Interviewer: The target is a KTSC domain-containing protein from Sphingomonadaceae: MFDITSQAAIDTTAVHLKGRDGEFLYTTDGKPVQIVIYGPSSKQFSVIEARQTNRVLKRMNDNDGKHTAVAPEQRAAEQAEDLAELTVSFENLAYPPAGTLKGKELFQALYADSTLGFIPPQIIKAMKDWGNFKPGSTGN

The starting binder is a nanobody: DVQLQESGGGLVQAGGSLRLSCAASGSDVKFYAMGWWRQAPGKEREFVARIRGGTDTTLADSVKGRFTISIDSAENTLALQMNRLKPEDTAVYYCFAWDFDFYWGQGTQVTVSS

A model of the two together, with the target as the first chain:
Amino acid sequence: MFDITSQAAIDTTAVHLKGRDGEFLYTTDGKPVQIVIYGPSSKQFSVIEARQTNRVLKRMNDNDGKHTAVAPEQRAAEQAEDLAELTVSFENLAYPPAGTLKGKELFQALYADSTLGFIPPQIIKAMKDWGNFKPGSTGN
Amino acid sequence: DVQLQESGGGLVQAGGSLRLSCAASGSDVKFYAMGWWRQAPGKEREFVARIRGGTDTTLADSVKGRFTISIDSAENTLALQMNRLKPEDTAVYYCFAWDFDFYWGQGTQVTVSS
Repeated sequence: MFDITSQAAIDTTAVHLKGRDGEFLYTTDGKPVQIVIYGPSSKQFSVIEARQTNRVLKRMNDNDGKHTAVAPEQRAAEQAEDLAELTVSFENLAYPPAGTLKGKELFQALYADSTLGFIPPQIIKAMKDWGNFKPGSTGN
Repeated sequence: DVQLQESGGGLVQAGGSLRLSCAASGSDVKFYAMGWWRQAPGKEREFVARIRGGTDTTLADSVKGRFTISIDSAENTLALQMNRLKPEDTAVYYCFAWDFDFYWGQGTQVTVSS
């Protein structure tokens, strides 16, 4: 009897972080500094996609279908929450300001830290590379 | 600067069918999800249908069994097939796309007369 679950995909991706200068980060003994995230097949990814969709619809409906002026702080907090839920682990990465926080709370604290604003875009870029539908030629 | 462009709207008798299309232009991005919202006069914009990963579809309860969402691989466009249309389906239909940023079009009018 072959256990088919041995072929199940582990849907995570490690993002090797770059510093403010655009250079990849390493520990002093040469290990890559990474954040591991859930991939597009994961339940977590599907839940966050749905949640973001509902936020957009609610804001449009609350503003008569017009563009919504979301405060930058609110947008940043929502992003940090979503990225934290999509994060599996920090690898070779310390964030002392979080003290004893672990798991999602640690991740959210890092993503919400405005002094580390160069980090969230790197995670989001990695997720965007998973798109399944390419735009076609315009029919105009 | 992604632009979404809907087409296929129009006037149709109740019980009829329409097929909406949505094409994207402007940049070489991949979308994880695409779908449709609609807004009837005096009502809130509401979800209609979404396709994720090219094959994973979700439809609003009000349109299940009547509407089908798909990717047209030959034209690389999003399609919404709307069958057995009712006057209640009268609305502006908006295409949306998601790649961690949201994009949406200007909408196309669908009018279903009794």

With each chain numbered sequentially, how does it sit?

Designer: Its CDR3 lies against the target's helices, with Trp98 on target Phe45, Glu49 and Gln52. CDR2 meets target Ser46 and Glu49, the framework covers target Val56, Leu57 and Met60, and CDR1 reaches target Pro40 and the tail around Phe133. All structures and outcomes here are computed, not measured.

Interviewer: Does D28Y+D101N enhance binding?

Designer: No, it reduces predicted binding. Binder Asp28 and Asp101 lose their salt bridges to target Lys134 and Lys128, respectively. Tyr28 finds no lasting partner, and Asn101 only grazes target Arg75. Lost charge pairing probably matters, though neither change can be blamed separately.

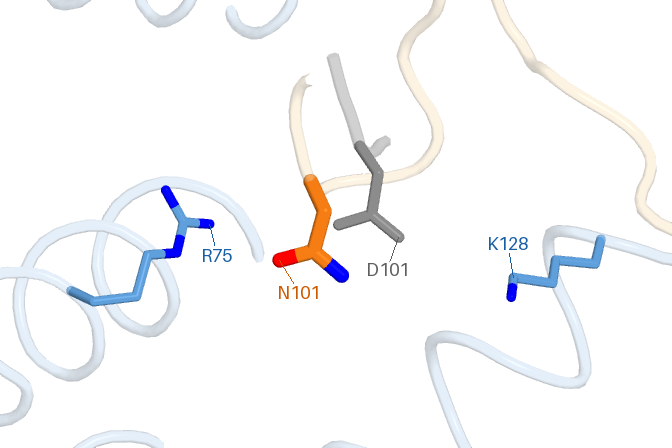
D101N with target Arg75 and Lys128; close-ups show the old side chain gray, the new orange and target residues blue. In every panel, a dashed line is a polar contact in that particular model; only those that persist from model to model count as bonds in the text.

Interviewer: If built, would R52F beat the reference, our best design so far?

Designer: Probably not; it is predicted to fall short. Arg52 in CDR2 hydrogen-bonds to target Ser46, which a phenylalanine ring cannot do. The mutant has no reliable placement, so that explanation is tentative.

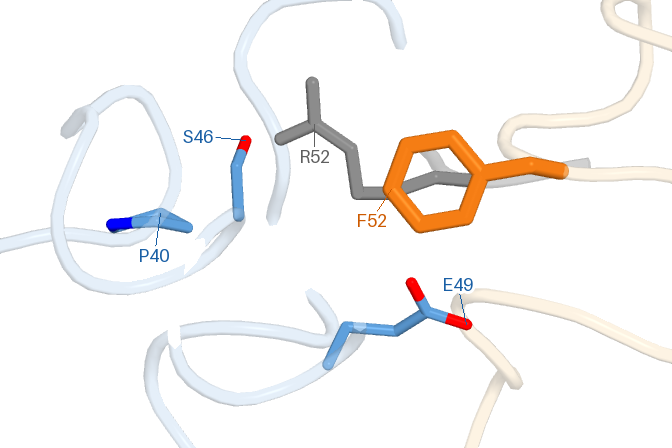
R52F with target Pro40, Ser46 and Glu49.

Interviewer: Is A33S favourable or unfavourable?

Designer: Favourable in the prediction, and it becomes the reference. Ala33 in CDR1 only brushes target Glu49, whereas serine hydrogen-bonds to it. The hydroxyl seems to give that carboxylate a partner while adding little bulk.

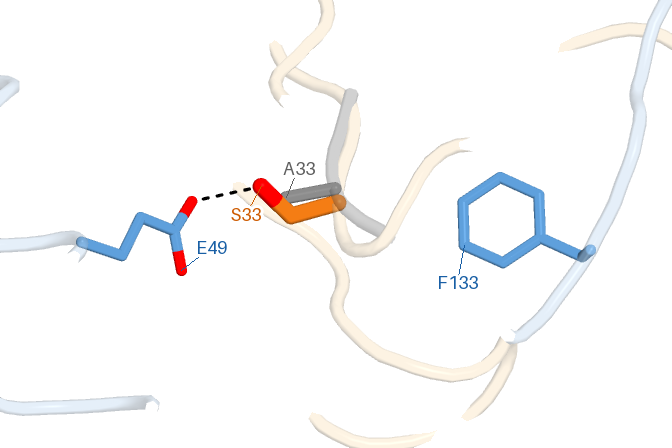
A33S with target Glu49 and Phe133.

Interviewer: Is binding impaired by M34S?

Designer: Yes, modelled binding is impaired. Met34 in CDR1 rests against target Phe133 and Pro135, while serine holds neither, probably being too short and polar. The binder shifts, losing Asp28's salt bridge and Phe31's backbone hydrogen bond to the target's tail.

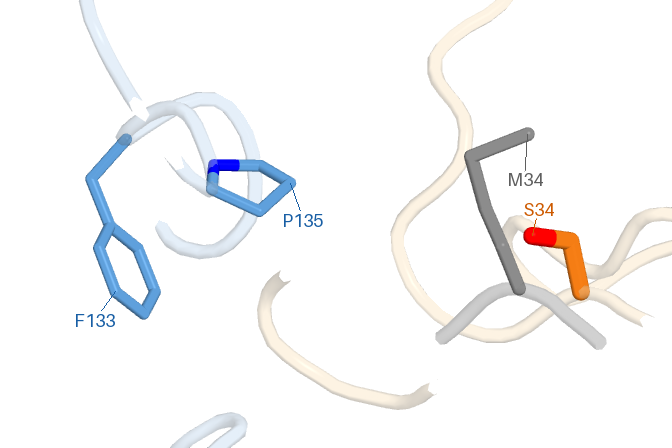
M34S with target Phe133 and Pro135.

Interviewer: Where does F102L+Y103W stand against the reference?

Designer: Ahead, by prediction, so both CDR3 changes are kept. Leu102 retains phenylalanine's packing against target Thr53 and Val56 but not Gln52, and binder position 103 has no steady contact before or after. The contacts don't explain the gain, and neither change can take sole credit.

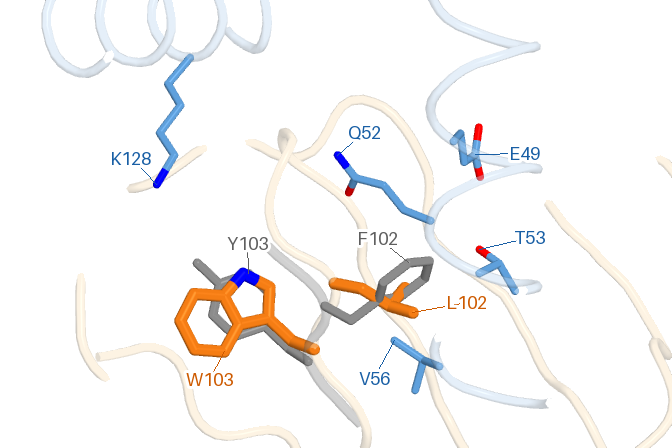
F102L+Y103W with target Glu49, Gln52, Thr53, Val56 and Lys128.

Interviewer: Does G54L+W98N bind less well than the reference?

Designer: Yes, it is expected to bind less well. Asn98 keeps a hydrogen bond to target Gln52 but loses tryptophan's packing across target Phe45, Ile48, Glu49 and Gln52. Leu54 in CDR2 merely skims target Asn132, and the binder moves. I suspect the missing ring, but the changes come together.

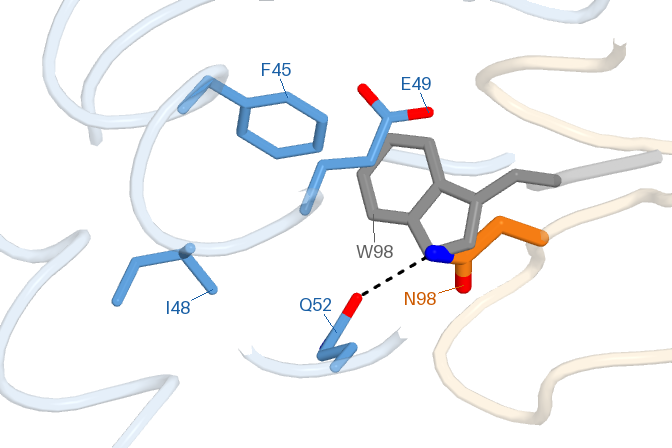
W98N with target Phe45, Ile48, Glu49 and Gln52.

Interviewer: Does T57I+W98K enhance binding?

Designer: No, predicted binding drops sharply. Position 57 in CDR2 has no stable contact either way. Lys98 still reaches target Glu49 and Gln52 but leaves Phe45 and Ile48 as the binder shifts. A flexible, charged chain may be a poor substitute for a broad ring.

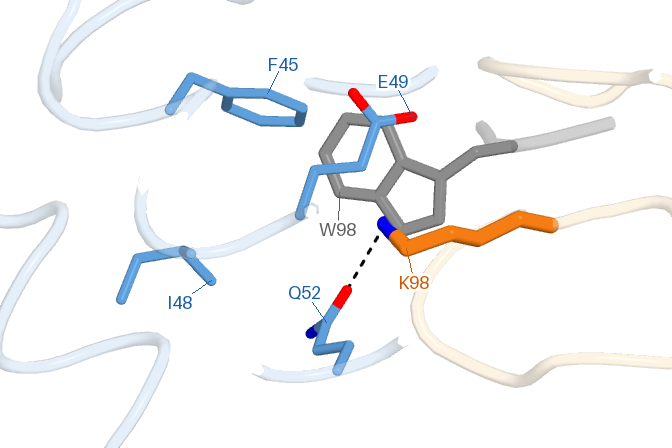
W98K with target Phe45, Ile48, Glu49 and Gln52.

Interviewer: Would F100W, if built, beat the reference?

Designer: Probably not; they are predicted to be about even, so Phe100 stays. Either ring at this CDR3 position nestles among target Ile48, Asp82, Leu83, Leu86, Ile124 and Met127, although the mutant loses a backbone hydrogen bond to target Gln52. This largely hydrophobic pocket apparently accepts extra bulk without rewarding it.

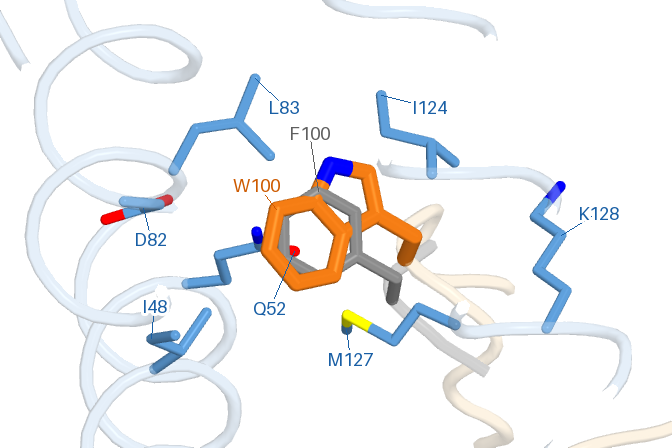
F100W with target Ile48, Gln52, Asp82, Leu83, Ile124 and Met127.

Interviewer: Is W98K alone favourable or unfavourable?

Designer: Strongly unfavourable, as computed. Packing against target Phe45 and Ile48 disappears again, the binder shifts, and its Asp101 loses the salt bridge to target Lys128. This change is enough for a large loss without T57I.

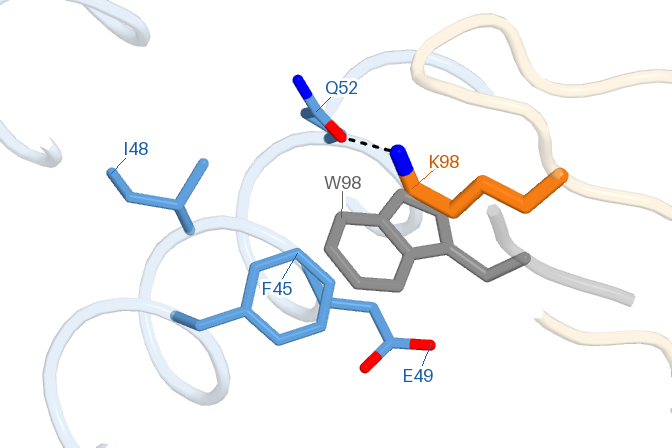
W98K with target Phe45, Ile48, Glu49 and Gln52.

Interviewer: Is binding impaired by G53R?

Designer: Not at all; predicted binding is enhanced, and this becomes the reference. Gly53 in CDR2 has no steady partner, whereas arginine lies against target Pro40. Binder Trp37, Arg45 and Arg50 gain contacts with target Met60, Asn61 and Glu49, respectively, though binder Arg52 and Phe100 give up hydrogen bonds. The benefit may come from both longer reach and these adjustments.

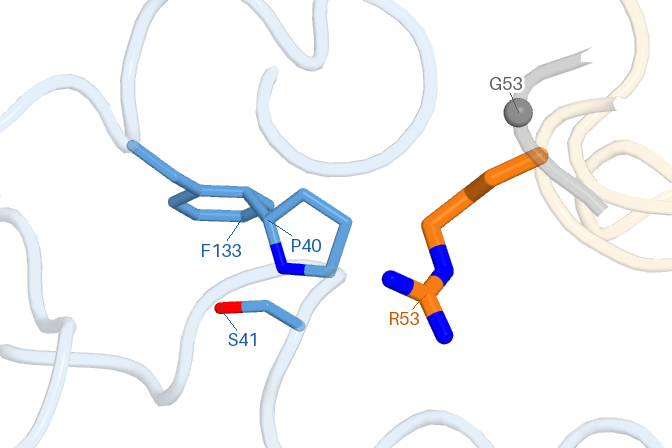
G53R with target Pro40, Ser41 and Phe133.

Interviewer: Where does Y32D stand?

Designer: Far behind the reference in the prediction. Tyr32 in CDR1 hydrogen-bonds to the backbone of target Pro40 and presses against target Pro40, Phe45 and Glu49. Aspartate keeps only the Phe45 packing, and the binder shifts. Its negative charge also lands near target Glu49, which probably repels it.

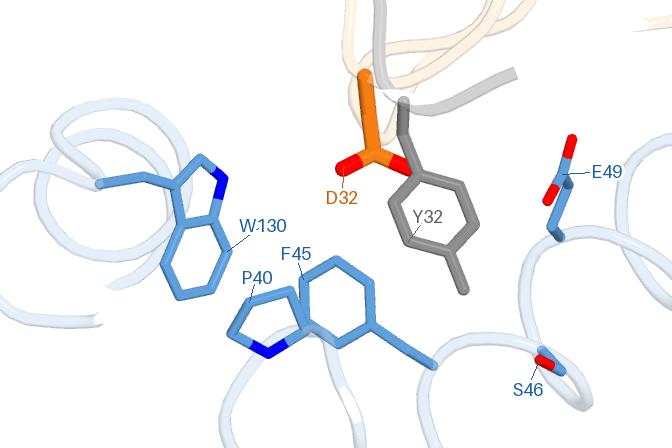
Y32D with target Pro40, Phe45, Ser46, Glu49 and Trp130.

Interviewer: Does Y32F bind less well than the reference?

Designer: Yes, less well as modelled. The ring still meets target Pro40 and Phe45, and trades target Glu49 for Met127, Lys128 and Asn132. Without the hydroxyl, the hydrogen bond to Pro40 is gone, and the new packing apparently cannot compensate.

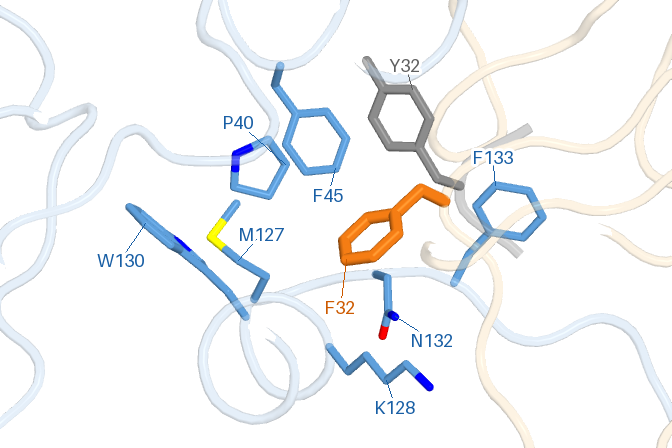
Y32F with target Pro40, Phe45, Met127, Lys128 and Asn132.

Interviewer: Does W98V enhance binding?

Designer: No, it greatly reduces predicted binding. The reference's Trp98 spans target Ile48, Glu49, Gln52 and Thr53 and hydrogen-bonds to Gln52. The mutant cannot be placed with confidence, but the result suggests that a small hydrophobic side chain is not enough here.

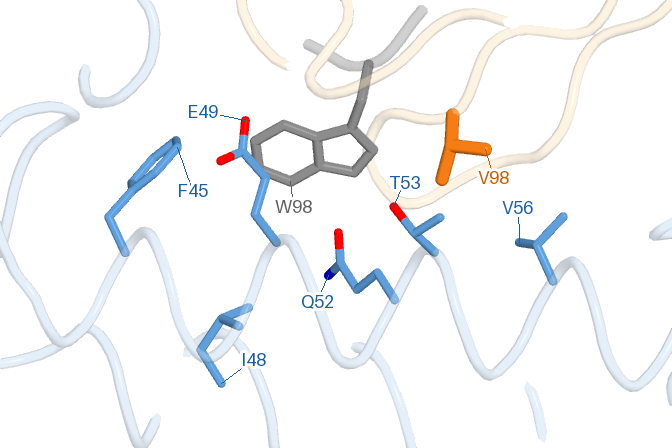
W98V with target Phe45, Ile48, Glu49, Gln52, Thr53 and Val56.

Interviewer: Assuming Y32R were built, would it beat the reference?

Designer: Probably not; it is expected to fall far short. Arg32 touches target Phe45 and Trp130, but loses the hold on target Pro40 and forms no salt bridge with Glu49. With either charge faring badly, this site seems to prefer a ring bearing a hydroxyl.

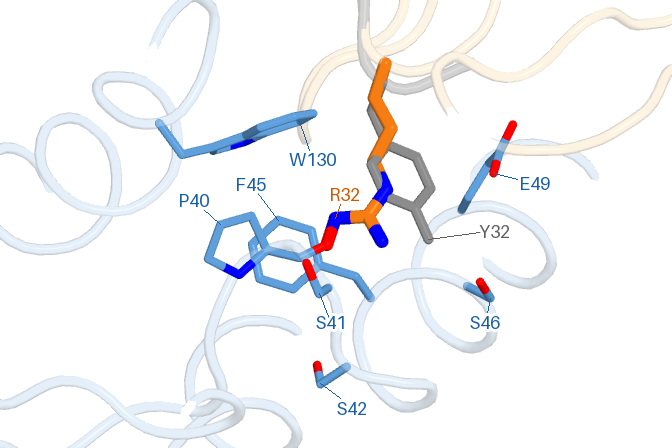
Y32R with target Pro40, Phe45, Glu49 and Trp130.

Interviewer: Is T57I alone favourable or unfavourable?

Designer: Neither; it looks neutral in the prediction, and Thr57 stays. Neither side chain engages the target steadily, which supports W98K as the source of the loss when they are paired.

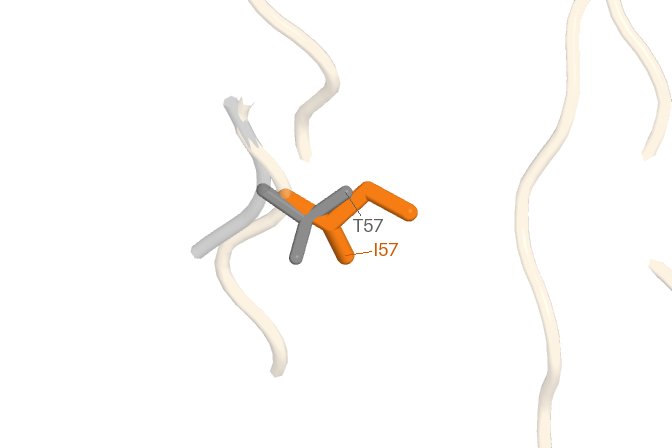
T57I, with no target residue close enough to draw.

Interviewer: Is binding impaired by R52N?

Designer: No, predicted binding is preserved, though the reference keeps Arg52. That arginine now leans on target Ser46, hydrogen-bonds to its backbone and forms a salt bridge with target Glu49. Asparagine only grazes both. New packing by binder Lys30 and Arg53 against target Trp130 may offset the loss.

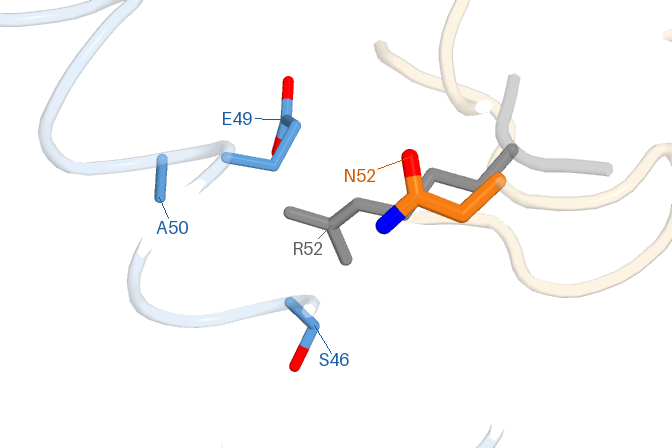
R52N with target Ser46, Glu49 and Ala50.

Interviewer: Where does W98K stand now that the reference carries Arg53?

Designer: Far behind, as computed. Lys98 holds target Glu49 and Gln52 but loses Ile48 and Thr53. The binder shifts, and its framework sheds contacts with target Leu57, Met60 and Asn61. Tryptophan seems to help seat the wider interface.

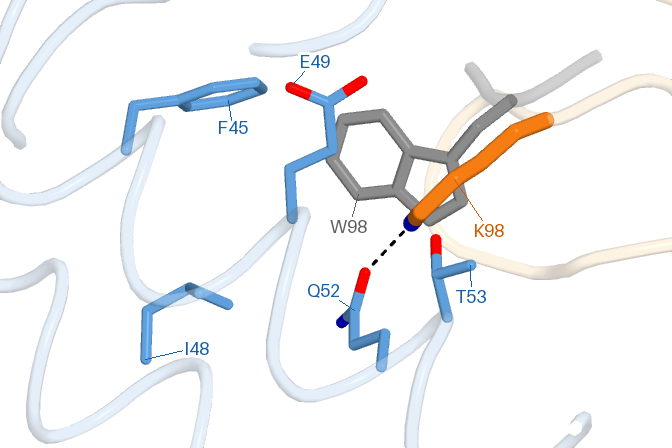
W98K with target Phe45, Ile48, Glu49, Gln52 and Thr53.

Interviewer: Does R50L+D101A bind less well than the reference?

Designer: Yes, far less well by prediction. Arg50 in CDR2 and Asp101 in CDR3 form salt bridges with target Glu49 and Lys128, respectively, which uncharged replacements cannot do. That is a plausible cause, but the mutant's placement is uncertain and neither change is isolated.

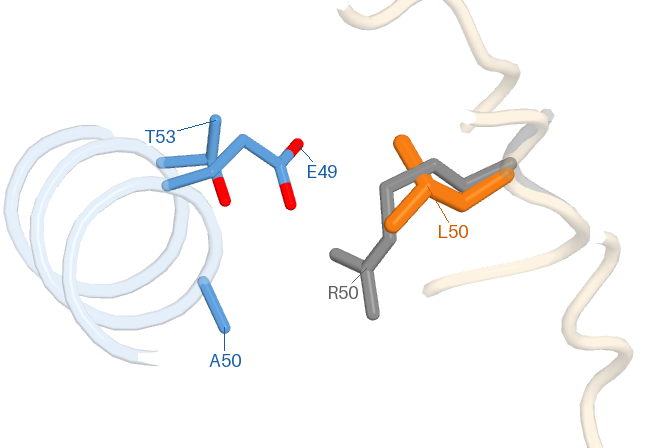
R50L, laid onto the earlier design's pose, with target Glu49, Ala50 and Thr53.

Interviewer: Which design is best overall?

Designer: The one carrying A33S+G53R+F102L+Y103W. It is predicted to bind far better than the start, with moderate confidence in its interface. Its sequence is: DVQLQESGGGLVQAGGSLRLSCAASGSDVKFYSMGWWRQAPGKEREFVARIRRGTDTTLADSVKGRFTISIDSAENTLALQMNRLKPEDTAVYYCFAWDFDLWWGQGTQVTVSS

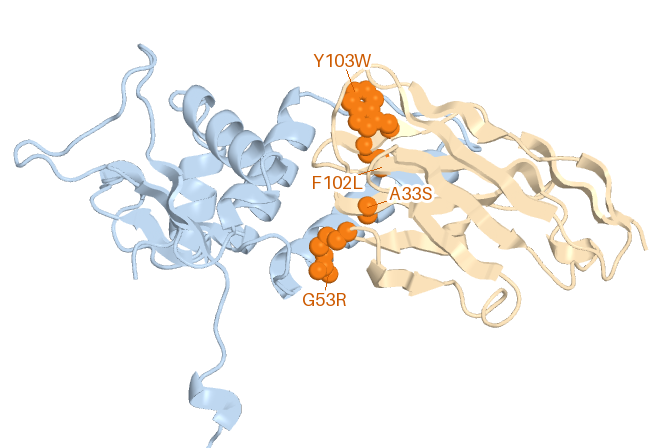
The final complex, target pale blue and binder pale orange, with side chains that differ from the start as orange spheres.

Interviewer: What does this target want from a binder?

Designer: The predictions favour an aromatic core: Trp98 along the target helix around Gln52, Tyr32 with its hydroxyl on the backbone of target Pro40, and phenylalanine or tryptophan at binder position 100, against target Leu86 and Ile124. Binder Leu102, Trp37 and Trp104 extend the hydrophobic cover over target Val56, Leu57 and Met60.

Around that core, they favour Ser33 and Arg50 as polar and positive partners for target Glu49, and a long Arg53 reaching target Pro40. An acidic Asp101 suits target Lys128, though the evidence for binder positions 50 and 101 comes only from paired changes.

They argue against small or charged replacements at binder positions 32 and 98, removing Tyr32's hydroxyl, shortening Met34 to serine, and stripping salt bridges together. Binder position 57 tolerates isoleucine, while position 52 tolerates polar asparagine but, in the starting design at least, not phenylalanine.